The surface this antibody Fv covered was made of a long loop, the strand that follows it and the edge of a nearby helix. It belonged to a BON domain-containing protein from Cellulomonadaceae. Every structure and binding outcome here was computed, and none was measured.

Target sequence: MADLDRARAAKARLRSDLAGRSGVSGVGIARGADGYHVRVNLERESDRTGVPGQVEGVPVDVRVSGTIRAGG

Starting design: VH: EVQLVQSGAEVKKPGESLKISCKGSGYTFTYHFIGWVRQMPGKGLEWMGDIQIVFSQATYSEKFKVQVTISADKSISTAYLQWSSLKASDTAMYYCAREHNSGKRFSPRDLDYWGQGTLVTVSS VL: DIVMTQTPLSLSVTPGQPASISCRSSQSLLFSNGINFLHWYLQKPGQSPQLLIYKASDRFSGVPDRFSGSGSGTDFTLKISRVEAEDVGVYYCSQVLQSPFTFGQGTKVEIK

Computed backbone of the complex, before any changes:
């Protein structure tokens, strides 16, 4: 669980790390049941490679275009 | 120290349900994934799927997608593998393993710590 | 699915001699950042698998330096410079580039 300030810092870092990489359609902040997290939207499942599941303790939710998220 | 402790061996009959568990300790459980790996008697390792604990979001190998359910209860640091109706062909050793999520960009997830395994025997 | 092929499937080694295991993937495991998404595991008799080498060449904590990994892209090698009795077991390579993660068939190493 993260507060908004930590989520913003994590988003900025991940957005910088993914800059210029094809297949990344967006990096944003979302609110879940347990606080804020970063969301990464990808064009293809193969673009998921290397995207971390958390940054400095802030969770990263990876979505692939056309995929509906189950639960969470 | 990182530990994954699995529930004990099971002897079941075809058609019965089963839920086995994997409890993690010594690390922040929600930071990593838990993967499930099957090993049939005398055979190699097969990745069945995993779960991103913080989101309870499971991913399955297509081979296992309709056969099992992967879930977690993060309040007790535990992941589960479950069958609604066992078959004799489900007889195997089942391992859970932590898929290490380094938080560094472009890092592969490695199965760095493994549970002791749960032997499931399904016979009539 | 990415197919992982190991050779040989079985290896009988005199103690103190070197051993070499080959792993080939059906597509490149080299990501654009120069990292190979390839790991090696050892399963000793009666034990759970254990991580040995990650990212093709990095030894996991506690792994002796007689173990080394090399290769890139589709061809990878695990070498044991001097096989010891405690090294017996089945060695697996694994790719984690894409889901589903896949393992090679395993290479059984035993002492003759």
């Amino acid at each position: 669980m993260a507060d908004l300030d930590r989520a913003r810092a994590a988003k900025a870092r991940l957005r910088s790390d993914l800059a210029g990489r094809s297949g990344v359609s967006g990096v944003g902040i979302a609110r879940g049941a347990d606080g804020y997290h970063v969301r990464v939207n990808l064009e293809r499942e193969s673009d998921r490679t290397g995207v971390p599941g958390q940054v400095e303790g802030v969770p990263v939710d990876v979505r692939v275009s056309g995929t509906i998220r189950a639960g969470g | 120290e990182v530990q994954l402790v699995q529930s004990g061996a099971e002897v079941k009959k075809p058609g019965e349900s089963l839920k086995i568990s994997c409890k993690g300790s010594g690390y922040t459980f929600t930071y990593h994934f838990i993967g499930w790996v099957r090993q049939m008697p005398g055979k190699g390792l097969e990745w069945m799927g995993d779960i991103q604990i913080v989101f309870s979001q499971a991913t399955y190998s297509e081979k296992f997608k309709v056969q099992v359910t992967i879930s977690a209860d993060k309040s007790i640091s535990t992941a589960y593998l479950q069958w609604s109706s066992l078959k004799a062909s489900d007889t195997a050793m089942y391992y859970c393993a932590r898929e290490h999520n380094s938080g560094k960009r472009f890092s592969p997830r490695d199965l760095d710590y493994w549970g002791q395994g749960t032997l499931v025997t399904v016979s009539s | 699915d990415i197919v992982m092929t190991q050779t040989p499937l079985s290896l009988s080694v005199t103690p103190g001699q070197p051993a070499s295991i080959s792993c080939r993937s059906s597509q490149s495991l080299l990501f654009s950042n120069g990292i190979n998404f390839l790991h090696w595991y050892l399963q000793k008799p009666g034990q759970s698998p254990q991580l040995l080498i990650y990212k093709a060449s990095d030894r996991f904590s506690g792994v002796p330096d007689r173990f080394s990994g090399s290769g890139s892209g589709t061809d990878f090698t695990l070498k044991i410079s001097r096989v010891e009795a405690e090294d017996v077991g089945v060695y697996y390579c694994s790719q984690v580039l894409q889901s589903p993660f896949t393992f090679g068939q395993g290479t059984k190493v035993e002492i003759k």

Binder residues are marked HC for the heavy chain or LC for the light chain, and unmarked residues are the target's. Numbering is sequential along each chain.

At the start, HC Phe55 lay against His37, Pro59, Val60 and Asp61, while HC Gln52 and HC Asn101 hydrogen-bonded to the target's backbone. The light chain gathered around Thr49 in the loop. HC Arg105 formed a salt bridge with Asp17 on the helix, and HC Lys74 formed another with Asp34.

The first mutant had threonine in place of HC Tyr31, which rested on Gly57, and valine in place of HC Phe55, which covered His37 and Pro59 through Asp61. The pair seemed to leave predicted affinity far lower. No reliable pose emerged, so the cause was uncertain, though both mutations removed broad aromatic surfaces.

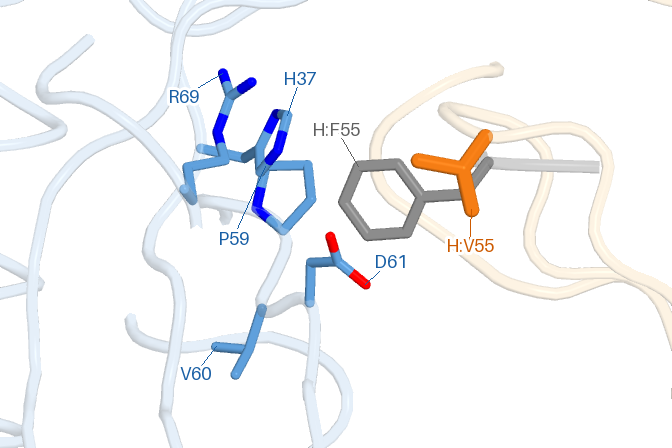
Valine in place of HC Phe55 near His37, Pro59, Val60 and Asp61, with the old side chain gray, the new one orange and target residues blue. In every panel, a dashed line is a polar contact in that particular model; the description keeps to bonds found in a majority of the models.

The second put lysine in place of HC Gln57, which grazed Asp61, Val62 and Arg69, and histidine in place of HC Ser107, which grazed Gly50. Grafting these onto the starting design improved its modelled grip, making this the best design so far. HC Lys57 formed a salt bridge with Asp61 and a hydrogen bond to the Val62 backbone, despite the like charge of Arg63 nearby. HC His107 still only brushed Gly50, so the new bonds offered a plausible explanation, although neither mutation was tested alone.

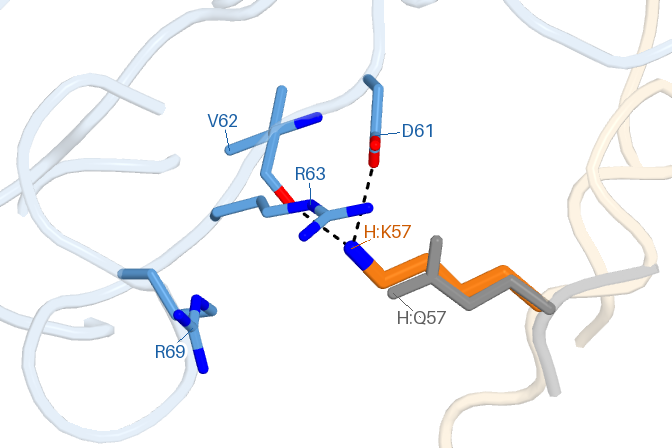
Lysine in place of HC Gln57, with Asp61, Val62, Arg63 and Arg69.

Next came valine in place of HC Phe55, whose contacts now included Met1, and threonine in place of LC Leu97, which held Thr49 by packing and a backbone hydrogen bond. The prediction suggested much poorer binding. The complex could not be placed with confidence; possibly the shorter, branched side chains left too much surface uncovered.

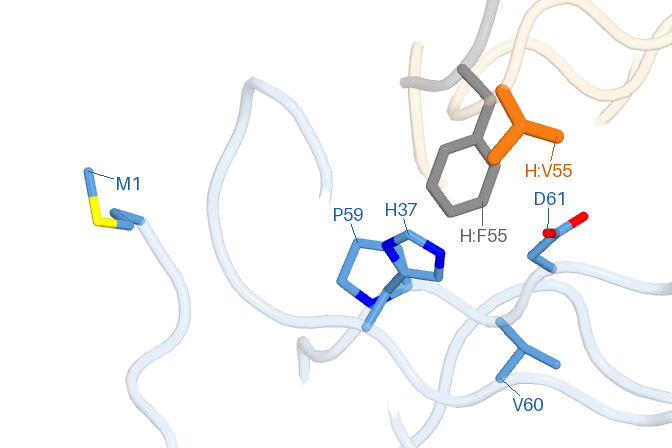
Valine in place of HC Phe55, with Met1, His37 and Pro59 through Asp61.

A light-chain mutant had tyrosine in place of LC Phe31 and histidine in place of LC Phe37. Both old rings touched Thr49, and the latter also met Gly50. For this pair, computed binding was lower. LC Tyr31 packed and hydrogen-bonded with Arg21 and Asp47 instead, while LC His37 only skimmed Thr49 and Gly50. The new polar contacts apparently did not repay the looser packing around Thr49.

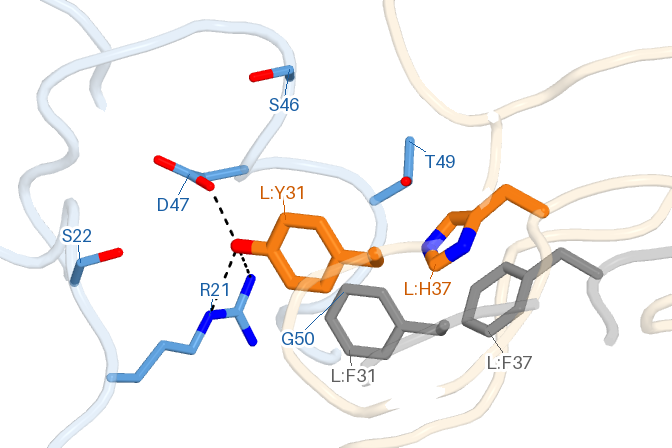
Tyrosine in place of LC Phe31 and histidine in place of LC Phe37, with Arg21, Asp47, Thr49 and Gly50.

Leucine then went in place of HC Phe55, on the patch around Pro59, and isoleucine in place of HC Phe106, which touched Leu18, Arg21 and Gly50 and shared a backbone hydrogen bond with that glycine. The mutant's predicted binding was diminished. HC Leu55 reached only Asp61, and HC Ile106 only Gly50. Lost packing was the likely cost, but this pair could not show which position mattered.

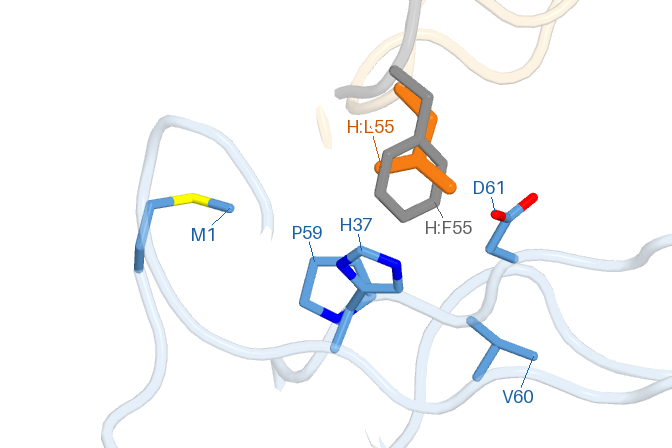
Leucine in place of HC Phe55, with Met1, His37 and Pro59 through Asp61.

Another mutant carried glutamine in place of both HC Asn101, which hydrogen-bonded with Gly53 and Gln54, and LC Phe31, which leaned on Thr49. These appeared to leave modelled affinity lower. HC Gln101 lay against Pro52 without the old bonds, and LC Gln31 scarcely reached Thr49. An extra methylene may have misplaced the heavy-chain amide, while the light chain lost a flat packing face.

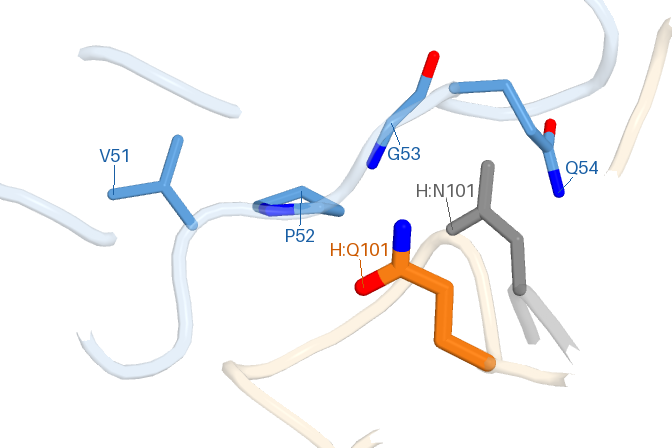
Glutamine in place of HC Asn101, with Val51 through Gln54.

Threonine in place of HC Phe55, over the strand, was paired with valine in place of HC Phe106, against Leu18, Arg21 and Gly50. Adding them to the best design so far greatly loosened its predicted grip. There was no trustworthy pose to inspect, but such small side chains probably could not span what the rings had covered.

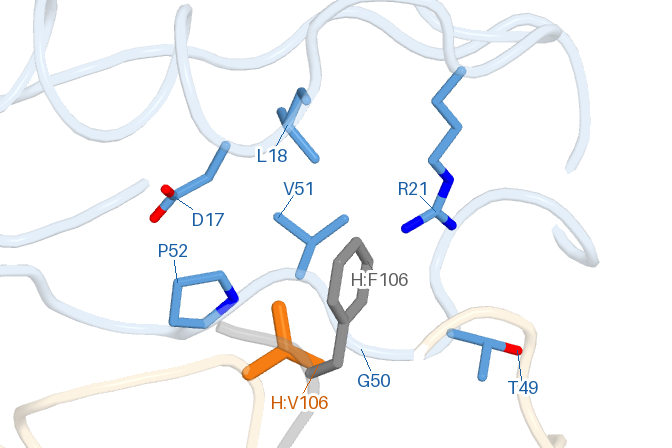
Valine in place of HC Phe106, laid onto the earlier design's pose, with Leu18, Arg21 and Gly50.

The next mutant had glutamate in place of HC Ser102, which brushed Gln54, and leucine in place of LC Phe31, on Thr49. The calculation pointed to poorer binding. HC Glu102 still hardly met Gln54, and LC Leu31 settled on Gly50. The pose shifted, and HC Tyr31 lost Gly57, hinting that the light-chain ring might have helped seat the whole binder.

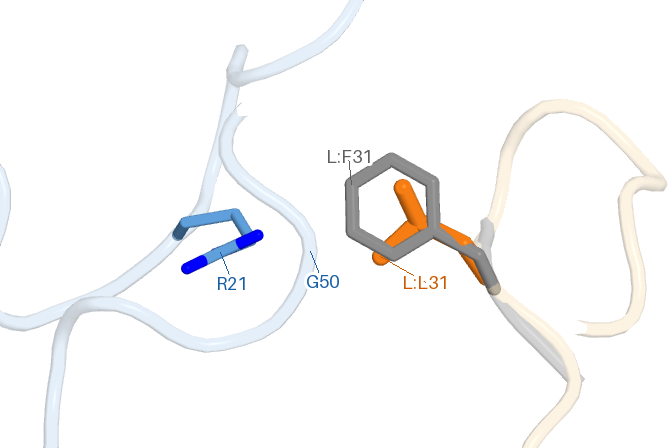
Leucine in place of LC Phe31, with Arg21 and Gly50 and the old binder laid onto the new pose.

Serine was tried in place of HC Lys57, the partner of Asp61 and Val62, along with arginine in place of HC Ser102, beside Gln54. For this combination, expected binding was lower. Neither new residue held a lasting contact. In a shifted pose, HC Arg105 regained a salt bridge with Asp17, but HC Asn101 let go of Gly53 and Gln54. The lost bonds to strand and loop probably outweighed the gains.

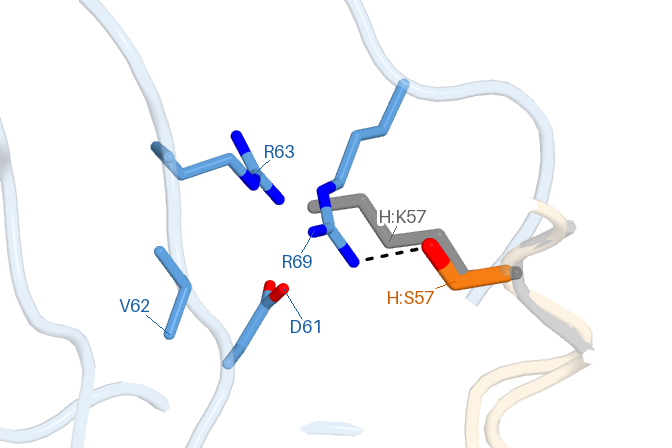
Serine in place of HC Lys57, with Asp61, Val62, Arg63 and Arg69.

Then came methionine in place of HC Gln52, which hydrogen-bonded to the backbones of Gly53 and Val60, and asparagine in place of LC Phe37, on Thr49 and Gly50. This mutant's computed binding was sharply diminished, and its pose was unresolved. Methionine lacks the amide that had linked loop and strand, and asparagine lacks a ring, so either loss could have contributed.

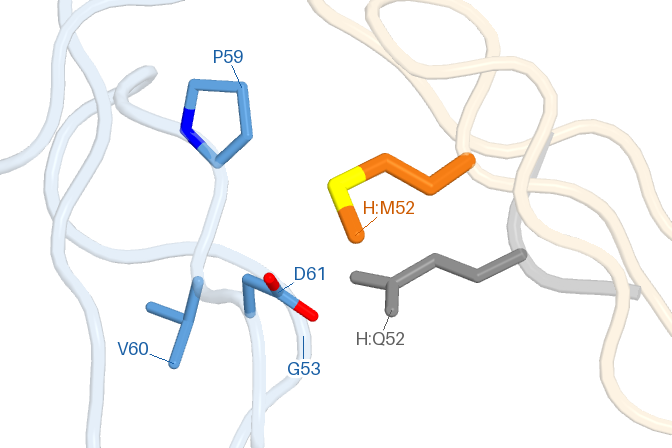
Methionine in place of HC Gln52, with Gly53 and Pro59 through Asp61.

Threonine in place of HC Phe55, on the Pro59 patch, returned alongside tyrosine in place of HC Arg105, which touched Asp17 and bonded to its backbone. Together they seemed to leave predicted affinity far lower. No dependable pose was found. Giving up both the ring and a positive charge near an aspartate may have weakened two separate footholds.

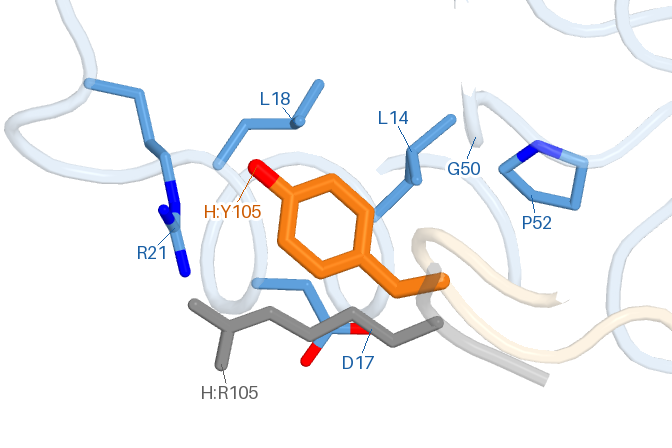
Tyrosine in place of HC Arg105, with Leu14, Asp17, Leu18 and Arg21.

Two neighbours changed next: alanine in place of HC His107, which skimmed Gly50, and valine in place of HC Pro108, which had no persistent target contact. Grafting them onto the best design so far improved its modelled grip, and both were carried forward. HC Ala107 made a backbone-to-backbone hydrogen bond with Gly50, as HC Phe106 had before, and nestled against Pro52. HC Val108 stayed off the target, and HC Arg105 recovered its Asp17 salt bridge. A smaller side chain and release from proline's rigidity may together have let the two loops fit more closely.

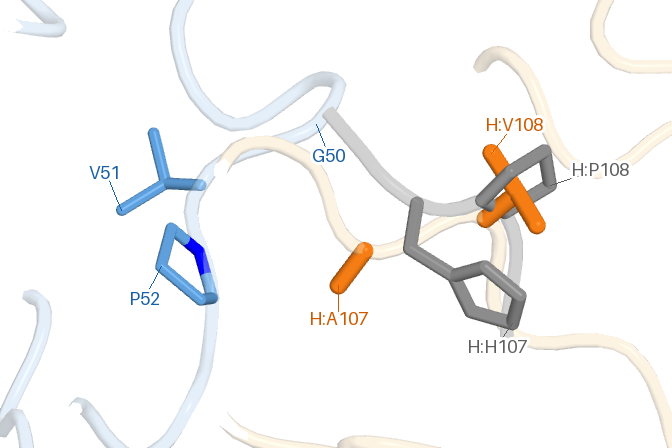
Alanine in place of HC His107 and valine in place of HC Pro108, with Gly50, Val51 and Pro52.

On that background, isoleucine went in place of HC Phe55, still on His37 and Pro59 through Asp61, and asparagine in place of HC Ser102, which grazed Pro52 and Gln54. Modelling suggested much poorer binding. HC Ile55 kept only Asp61, and HC Asn102 just brushed Gln54. Hydrophobic character alone apparently could not replace the ring's reach.

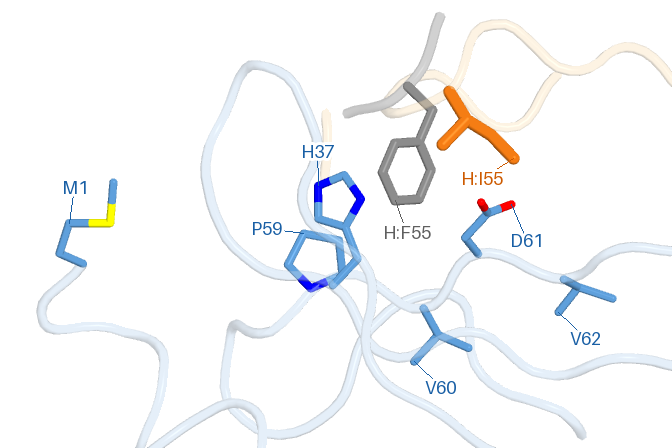
Isoleucine in place of HC Phe55, with His37 and Pro59 through Val62.

The following mutant put leucine in place of HC Ser102, lightly touching Pro52 and Gln54, and tryptophan in place of HC Lys104, lightly touching Pro52. For these mutations, predicted binding was lower. HC Leu102 hardly met Gln54, HC Trp104 found no stable partner, and HC Arg105 and HC Tyr31 lost Asp17 and Gly57 respectively. The added bulk may have disturbed existing contacts while supplying little of its own.

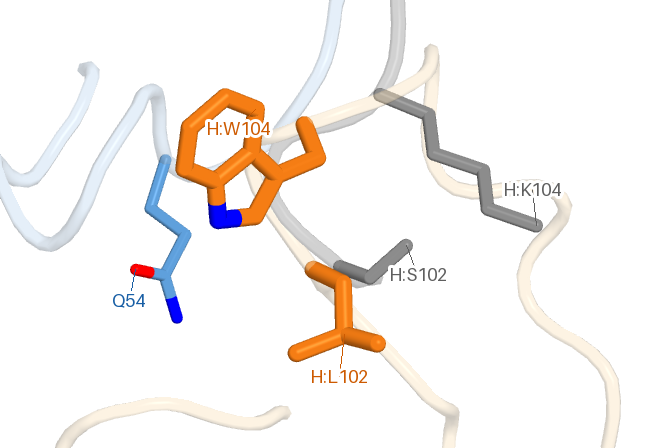
Tryptophan in place of HC Lys104 and leucine in place of HC Ser102, with Gln54.

Leucine in place of HC Phe55, over the strand, was next combined with serine in place of HC Ala107, against Gly50 and Pro52. The mutant's modelled binding was greatly diminished. HC Ser107 preserved alanine's contacts, whereas HC Leu55 lost His37, Pro59 and Val60. That pointed toward the missing ring, without excluding a cost from serine.

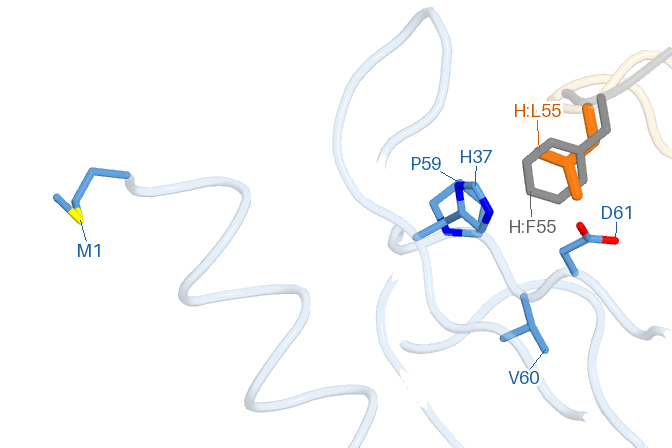
Leucine in place of HC Phe55, beside Met1, His37 and Pro59 through Asp61.

Another pairing had isoleucine in place of HC Phe55, on the Pro59 patch, and threonine in place of LC Phe31, which now touched Arg21 as well as Thr49. It appeared to leave computed affinity far lower. The binder took up no convincing pose, perhaps because aromatic packing had been removed from both strand and loop.

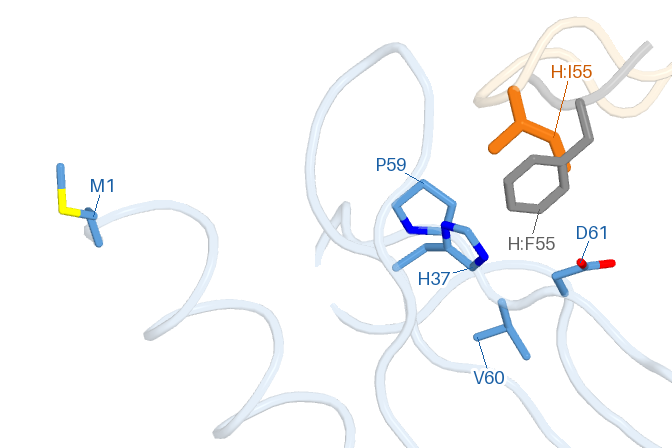
Isoleucine in place of HC Phe55, beside Met1, His37 and Pro59 through Asp61.

Tyrosine then went in place of HC His32, which made no regular target contact, and isoleucine in place of HC Phe106, by now resting only on Gly50. Building these into the best design so far improved its predicted grip, and both were kept. HC Tyr32 remained off the target, HC Ile106 retained Gly50, and HC Ala107 gained packing there. Meanwhile HC Asn101 lost Gly53 and HC Tyr31 lost Gln54, so the contacts did not readily explain the gain.

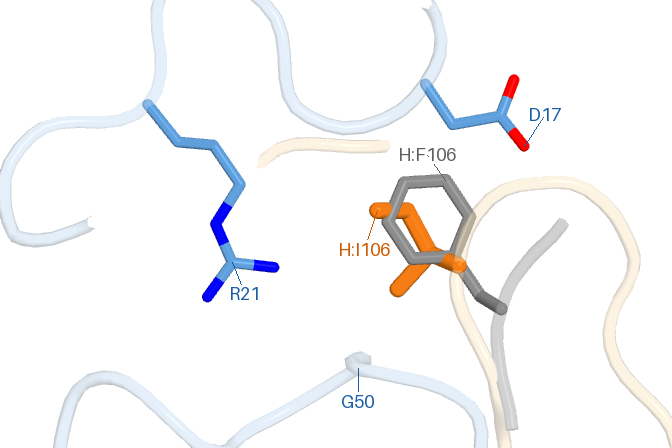
Isoleucine in place of HC Phe106, with Asp17, Arg21 and Gly50.

Leucine in place of HC Phe55, which spanned Met1, His37 and Pro59 through Asp61, was also tried with tyrosine in place of LC Leu97, on Thr49. The prediction suggested poorer binding. LC Tyr97 maintained the packing and backbone hydrogen bond with Thr49, but HC Leu55 held only Pro59 and Asp61. Reduced coverage of that patch was again the likelier cause.

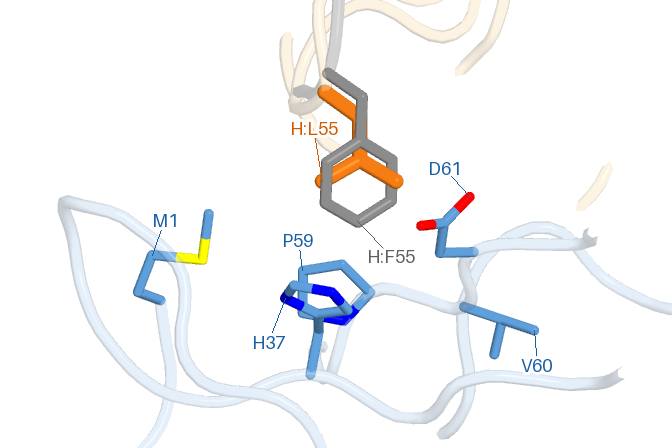
Leucine in place of HC Phe55, near Met1, His37 and Pro59 through Asp61.

The best design overall had tyrosine in place of HC His32, lysine in place of HC Gln57, isoleucine in place of HC Phe106, alanine in place of HC Ser107 and valine in place of HC Pro108. It was predicted to bind far better than the start, with a confidently modelled interface.

Final design: VH: EVQLVQSGAEVKKPGESLKISCKGSGYTFTYYFIGWVRQMPGKGLEWMGDIQIVFSKATYSEKFKVQVTISADKSISTAYLQWSSLKASDTAMYYCAREHNSGKRIAVRDLDYWGQGTLVTVSS VL: DIVMTQTPLSLSVTPGQPASISCRSSQSLLFSNGINFLHWYLQKPGQSPQLLIYKASDRFSGVPDRFSGSGSGTDFTLKISRVEAEDVGVYYCSQVLQSPFTFGQGTKVEIK

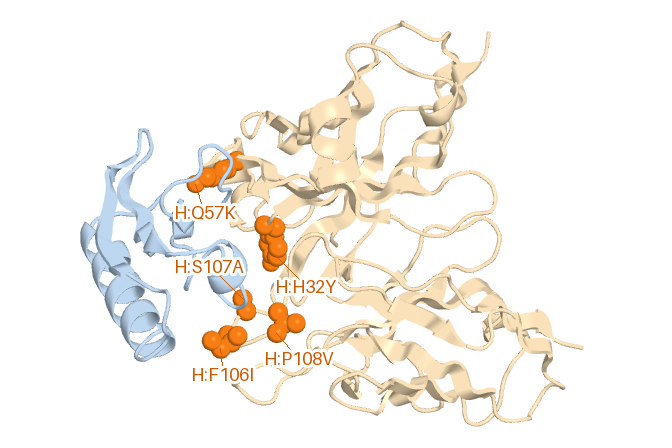
The whole final complex, with the target pale blue, the binder pale orange and the side chains that differ from the start as orange spheres.

Because mutations always came in pairs, the lessons for single positions were inferences. The predictions most consistently favored the broad ring of HC Phe55 across His37 and Pro59 through Asp61: every mutant with valine, threonine, leucine or isoleucine there fared worse. Beside it, they favored the amide of HC Gln52 for the backbones of Gly53 and Val60, and the positive charge of HC Lys57 for Asp61. HC Arg105 supplied a similar charge match at Asp17.

Along the target's loop, the predictions favored LC Phe31 and LC Phe37 around Thr49, supported by LC Leu97, and a small HC Ala107, next to HC Val108, whose backbone could meet Gly50. HC Ile106 sufficed in that setting, so not every ring was needed. The changes to avoid were shrinking the ring over the strand, swapping the light-chain phenylalanines for smaller or more polar residues, and giving up the charged partners of the target's aspartates. Larger side chains in place of HC Ser102 or HC Lys104 found no firm contact and appeared only in mutants predicted to bind less well.